# Nanobody mutations at the PemK interface

Target, the bacterial endoribonuclease PemK: MLKYQLKNENGWMHRRLVRRKSDMERGEIWLVSLDPTAGHEQQGTRPVLIVTPAAFNRVTRLPVVVPVTSGGNFARTAGFAVSLDGVGIRTTGVVRCDQPRTIDMKARGGKRLERVPETIMNEVLGRLSTILT

Starting nanobody: QVQLQESGGGLVQAGGSLRLSCAASGRTSGIALMGWYRQAPGKERELVATILITGITHYADSVRGRFTIARDNAKNTVYLQMNSLNPEDTAVYYCNAVVYRASDGTFERYWGQGTQVTVSS

Here is the predicted structure of the unmutated complex.
Amino acid sequence: MLKYQLKNENGWMHRRLVRRKSDMERGEIWLVSLDPTAGHEQQGTRPVLIVTPAAFNRVTRLPVVVPVTSGGNFARTAGFAVSLDGVGIRTTGVVRCDQPRTIDMKARGGKRLERVPETIMNEVLGRLSTILT
Amino acid sequence: QVQLQESGGGLVQAGGSLRLSCAASGRTSGIALMGWYRQAPGKERELVATILITGITHYADSVRGRFTIARDNAKNTVYLQMNSLNPEDTAVYYCNAVVYRASDGTFERYWGQGTQVTVSS
Repeated sequence: MLKYQLKNENGWMHRRLVRRKSDMERGEIWLVSLDPTAGHEQQGTRPVLIVTPAAFNRVTRLPVVVPVTSGGNFARTAGFAVSLDGVGIRTTGVVRCDQPRTIDMKARGGKRLERVPETIMNEVLGRLSTILT
Repeated sequence: QVQLQESGGGLVQAGGSLRLSCAASGRTSGIALMGWYRQAPGKERELVATILITGITHYADSVRGRFTIARDNAKNTVYLQMNSLNPEDTAVYYCNAVVYRASDGTFERYWGQGTQVTVSS
């Protein structure tokens, strides 16, 4: 990302950075309401982890996310839960890699919280690849 | 370039059903997502439903439970089954596709020409 100032004939002007306009990047945790939901999907206001790249999110405005839950017995089934405990971030719980979903983040009023370490993102992507490819 | 051709629109009485089809042709490798938007007179175009190449679907709240999106990967075709139609579903329905371009890592969106759906009371 580039940020700089340029002068013109009036003394100075700000040259705004030419940035991608998406605020949603792969690896970000956002807080969002998942109500209403269908079937056995996670409900309530929960952290979610964005798994699609920024270029996709910008064009579609429909990121794919995986919910973060308080954990428990799901960590023992099929290996599709990735723990966030003890990885150096504020969000705790498990990433439910078995529950990817598309959401309209803006319509649901999502708020960015933080970013997971790259090692966690790679682990999540590895789990997702077994059920999305 | 990807070309999108919609079909299946028309006039139907309230409570009825229609099935829209959208066939993609041209450089269809790299299609990551296909979907449907609609635009009623005097309103902005709004999302109806999408389906990722992986099968993950998304629906607008106004159609959830009544509409179903499905994809035939062998034909590069998506379908929108519309049940329990009401007059508020009257709109031009547009197919769209989002295509990954590996040469520069970007995504491009393509639109069809639209098909009219009219629901009479």

The site on PemK is largely hydrophobic. It takes in helix residues A55, F56, V59, T60, R108 and L132, and loop residues T37, P53, L62, V64 and P100 through D104. All structures and outcomes described here are model predictions, and none comes from an experiment. Residues are numbered sequentially along each chain, not by an antibody scheme.

In the starting design, the nanobody's CDR3 meets target A55, F56, V59 and T60. CDR2 reaches across target F56, L62, P100 through I103, and L132. From the framework, binder L47 rests on target L62, and binder R64 lies near target R108, which carries the same charge. Each mutant is made from the best design so far and compared with it.

(1) V98A shortens a CDR3 valine that packs against target V59 and T60. Predicted binding is much weaker, and the mutant has no reliable placement on PemK. Alanine lacks the two methyl branches of valine, so it probably leaves a gap against the helix.

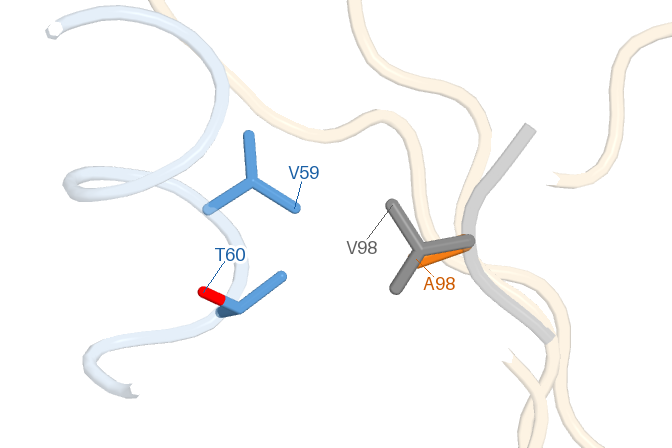
V98A overlaid on the earlier pose near target V59 and T60, with the old side chain in gray, the new one in orange and target residues in blue. Only one of the repeated predictions is pictured each time, with dashes for its possible hydrogen bonds; some don't hold up in repeat predictions, and the text doesn't count them.

(2) L33T puts threonine in place of a CDR1 leucine that only grazes target F56 and T60. The calculation strongly disfavors the mutation and yields no convincing complex. Threonine is shorter, more polar and branched nearer the backbone, so it may cover the helix less well or disturb neighboring binder residues. A position with little direct contact can still be sensitive.

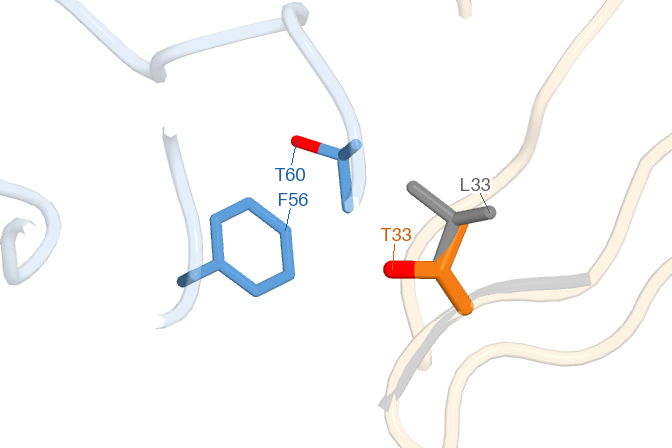
L33T overlaid on the earlier pose, with target F56 and T60.

(3) V98L enlarges the CDR3 valine lying against target V59 and T60 while keeping it hydrophobic. This is computed to be highly unfavorable, and the binding mode becomes uncertain. Since alanine also fares badly, the space here seems to suit the size and branching of valine in particular.

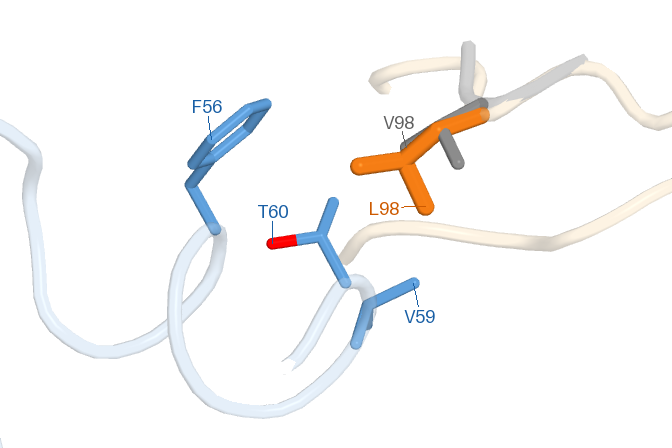
V98L superimposed on the earlier pose, beside target F56, V59 and T60.

(4) F107M exchanges a CDR3 phenylalanine, whose ring covers target A55, F56 and V59, for methionine. The mutation is predicted to be strongly deleterious, leaving no dependable pose. A flexible chain, although hydrophobic, probably cannot replace the broad, rigid face that the ring presents to the helix.

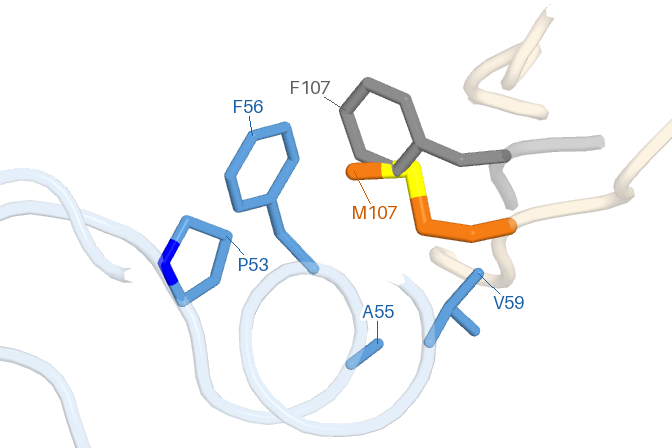
F107M with target P53, A55, F56 and V59.

(5) H58Y changes a CDR2 histidine that contacts target L62, T102 and I103 and hydrogen-bonds to the backbone of T102. Predicted binding is weaker. Tyrosine still touches L62 and T102 and now reaches target D104, but the I103 contact and the hydrogen bond are gone. Its hydroxyl sits farther out than the ring nitrogens of histidine, which likely puts it in a poor position to bond to that backbone.

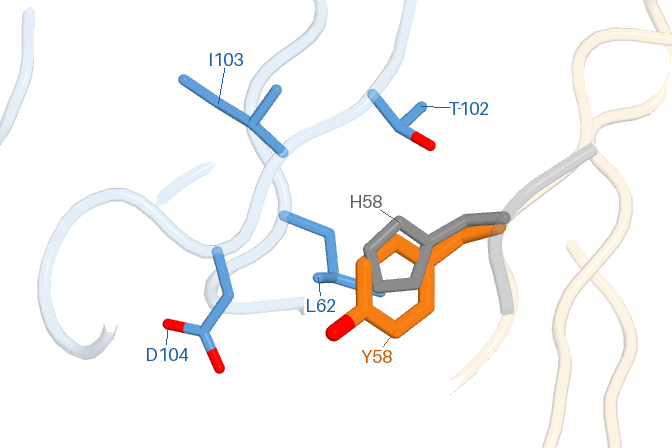
H58Y with target L62, T102, I103 and D104.

(6) L52Q introduces glutamine at a CDR2 leucine that leans on target F56. The result is computed to be very unfavorable, with no well-defined complex. The likely cost is replacing a hydrocarbon contact with an amide, which must shed water to sit against the aromatic ring.

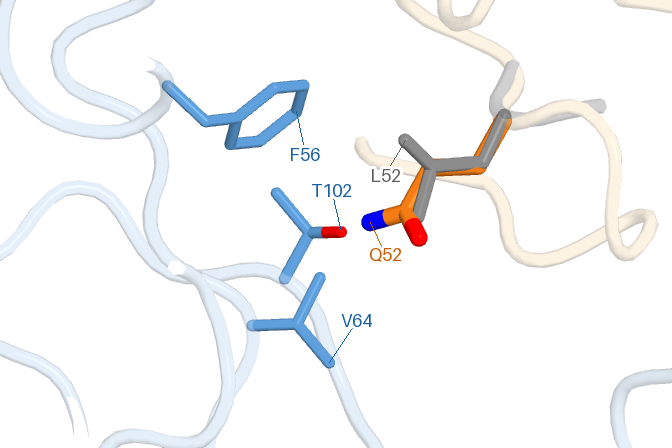
L52Q overlaid on the earlier pose, with target F56, V64 and T102.

(7) L33M substitutes methionine for the CDR1 leucine that lightly brushes target F56 and T60. Predicted binding is stronger, and this mutant becomes the best design so far, so M33 is carried forward. Methionine now packs against T60. Its longer, unbranched chain appears to span a distance that leucine barely covers, which also fits the result with the shorter threonine.

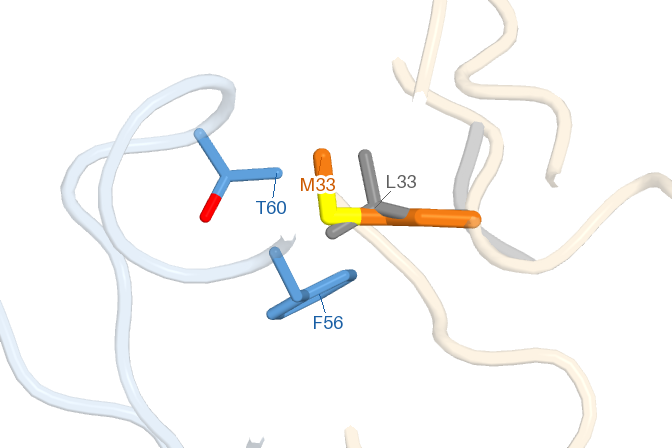
L33M with target F56 and T60.

(8) F107L, made in the design carrying M33, places leucine where the CDR3 ring meets target A55, F56 and V59. It is heavily disfavored by the calculation, which cannot place the nanobody with confidence. Like methionine at this position, leucine is nonpolar but has no flat aromatic face, suggesting that hydrophobicity alone is not enough.

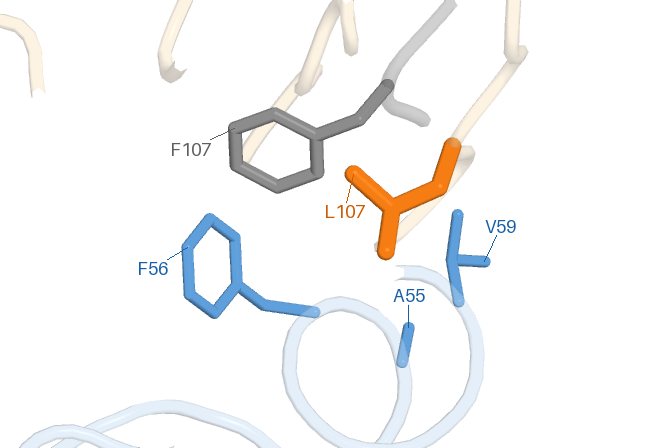
F107L with target A55, F56 and V59.

(9) F107W puts a larger aromatic group at the same CDR3 position, over target A55, F56 and V59. The mutation is predicted to be deleterious. Tryptophan touches the same residues, while elsewhere binder R109 gains a hydrogen bond to the backbone of target T60 and binder I56 loses its contact with target R101. The bulkier ring may shift the nanobody at the expense of CDR2. The setback is smaller than with leucine or methionine, consistent with a preference for an aromatic side chain.

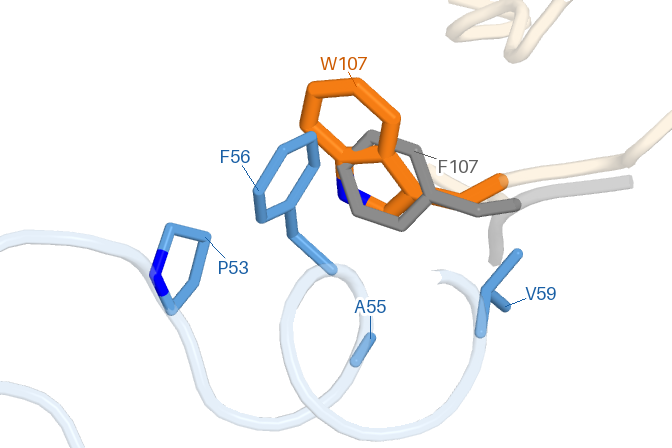
F107W with target P53, A55, F56 and V59.

(10) L52N replaces the CDR2 leucine on target F56 with asparagine. Predicted binding is far weaker, and no trustworthy pose emerges. Asparagine resembles leucine in outline but is polar. Taken with the glutamine mutant, this points to polarity more than length as the problem beside F56.

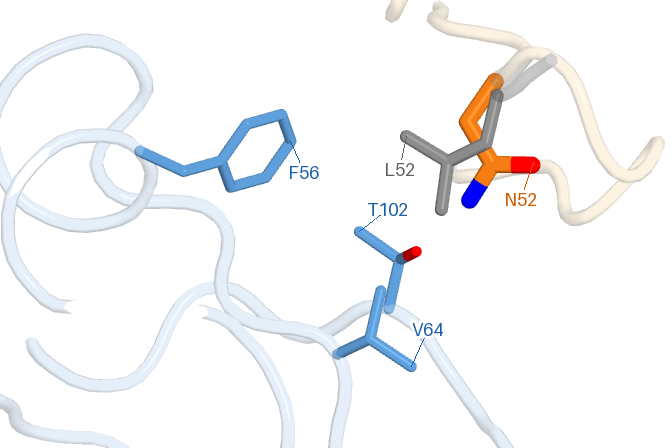
L52N with target F56, V64 and T102.

(11) H58I puts isoleucine at the CDR2 histidine, which in the best design so far touches target L62 and T102 and hydrogen-bonds to the T102 backbone. The change is computed to be strongly unfavorable. The nanobody adopts a different pose, in which I58 makes only glancing contact with target I131. The isoleucine side chain offers neither a hydrogen bond nor a ring, which may explain why it costs more than tyrosine and suggests that histidine helps set the orientation.

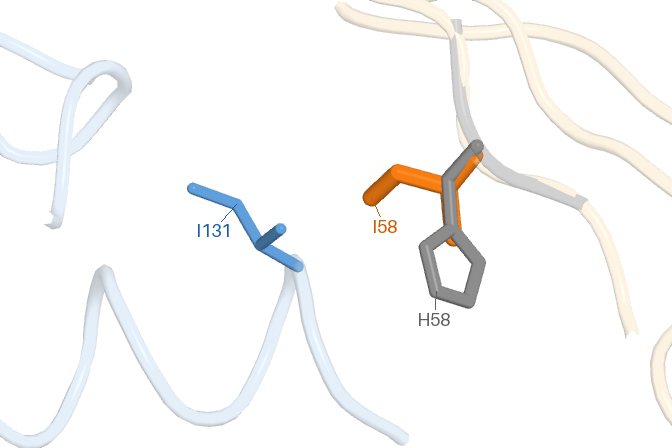
H58I near target I131, with the earlier binder overlaid on the new pose.

(12) R109Q swaps a CDR3 arginine, hydrogen-bonded to the backbone of target V59, for glutamine. The calculation favors this mutant, and the best design so far now carries both M33 and Q109. Glutamine keeps a hydrogen bond to the V59 backbone and also packs against that residue. A shorter, neutral side chain may settle more easily beside the hydrophobic valine, though this mutant does not separate the effect of size from that of charge.

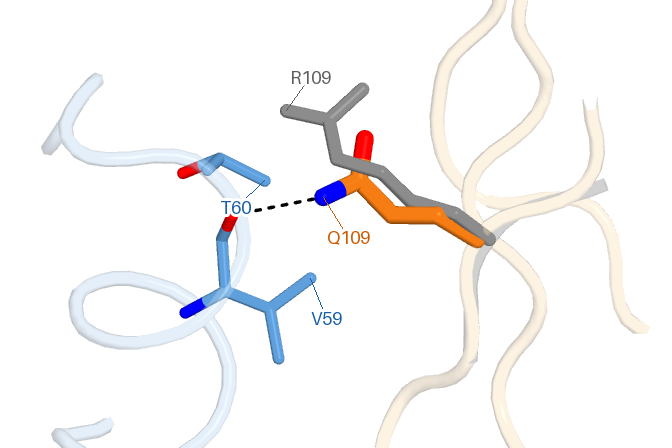
R109Q with target V59 and T60.

(13) F107D, made in the design carrying M33 and Q109, brings aspartate to the CDR3 position that covers target A55, F56 and V59. It is predicted to be severely deleterious, and the bound arrangement is left unresolved. The mutation removes the ring and offers a negative charge to a nonpolar patch, probably losing packing while adding a cost for stripping water from the carboxylate.

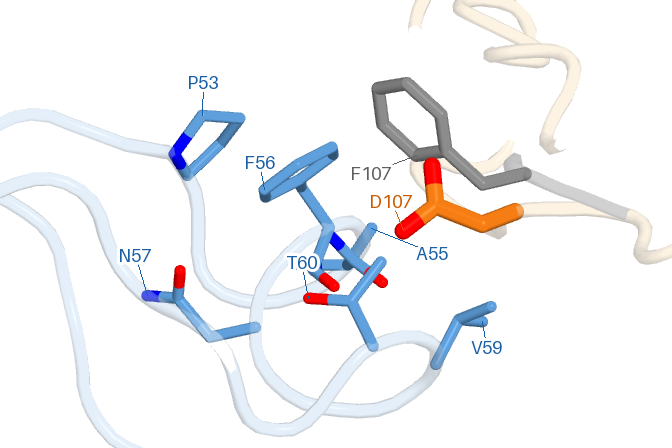
F107D overlaid on the earlier pose, with target P53, A55, F56, N57, V59 and T60.

(14) L52K sets lysine in place of the CDR2 leucine that contacts target F56. Binding is predicted to be much weaker, with no credible docking of the nanobody. The hydrocarbon stem of lysine apparently cannot make up for its charged tip. Together with the two amides, this suggests that position 52 needs to be nonpolar.

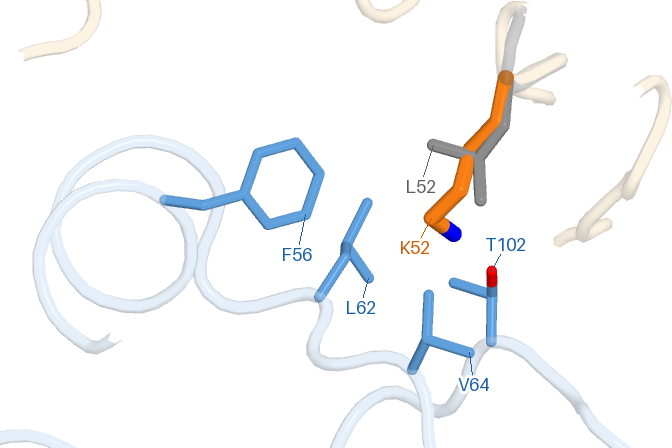
L52K superimposed on the earlier pose, with target F56, L62, V64 and T102.

(15) F107L is made again, now alongside Q109 as well as M33, replacing the CDR3 ring on target A55, F56 and V59. The calculation strongly disfavors it. This time a pose is obtained, and leucine touches the same residues as phenylalanine, so the contacts do not explain the loss. The smaller side chain may simply cover them less fully.

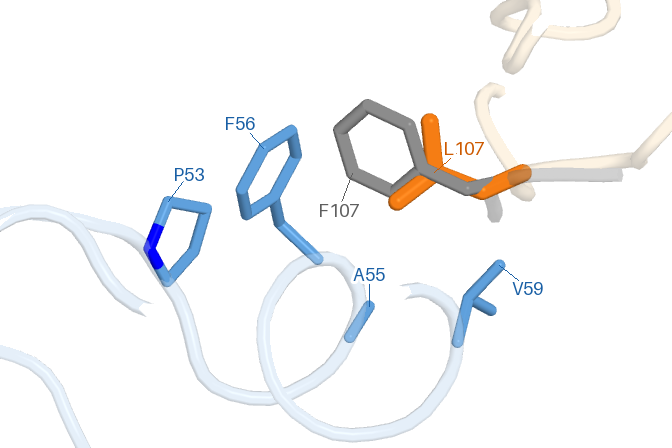
F107L beside target P53, A55, F56 and V59.

The best design overall is mutant 12, which carries L33M and R109Q: QVQLQESGGGLVQAGGSLRLSCAASGRTSGIAMMGWYRQAPGKERELVATILITGITHYADSVRGRFTIARDNAKNTVYLQMNSLNPEDTAVYYCNAVVYRASDGTFEQYWGQGTQVTVSS

Its predicted binding is stronger than that of the starting nanobody, and its interface is modelled with moderate confidence.

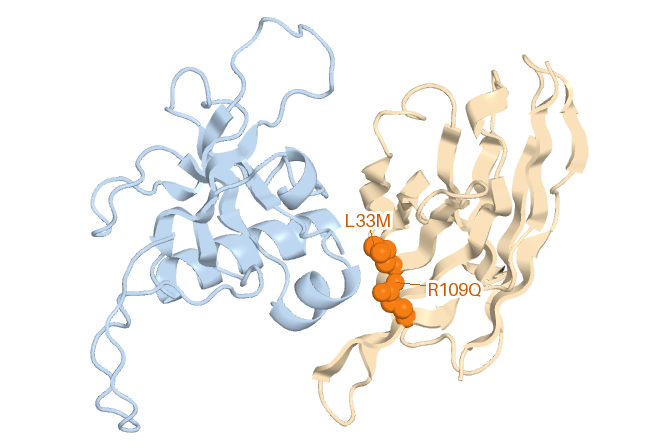
The whole final complex, with PemK in pale blue, the nanobody in pale orange and the changed side chains, M33 and Q109, as orange spheres.

Against this site, the predictions favor a close, mostly hydrophobic fit around the target helix bearing A55, F56, V59 and T60. On the binder, that means phenylalanine at 107 over A55, F56 and V59, a nonpolar leucine at 52 against F56, a compact valine at 98 beside T60, and methionine at 33 with the reach to pack on T60. They also favor polar residues that combine packing with a hydrogen bond to the target backbone: histidine at 58 for T102 and glutamine at 109 for V59. Binder L47, T50, T54 and I56 extend the interface over target L62, P100, R101 and L132, but their preferences are untested, as is the effect of binder R64 lying near target R108.

The predictions argue against polar or charged side chains at binder position 52, a short polar one at 33, shrinking or enlarging V98, and giving up the hydrogen bond of H58. At 107 they disfavor a larger ring and, more strongly, every nonaromatic side chain tried, even one that touches the same target residues.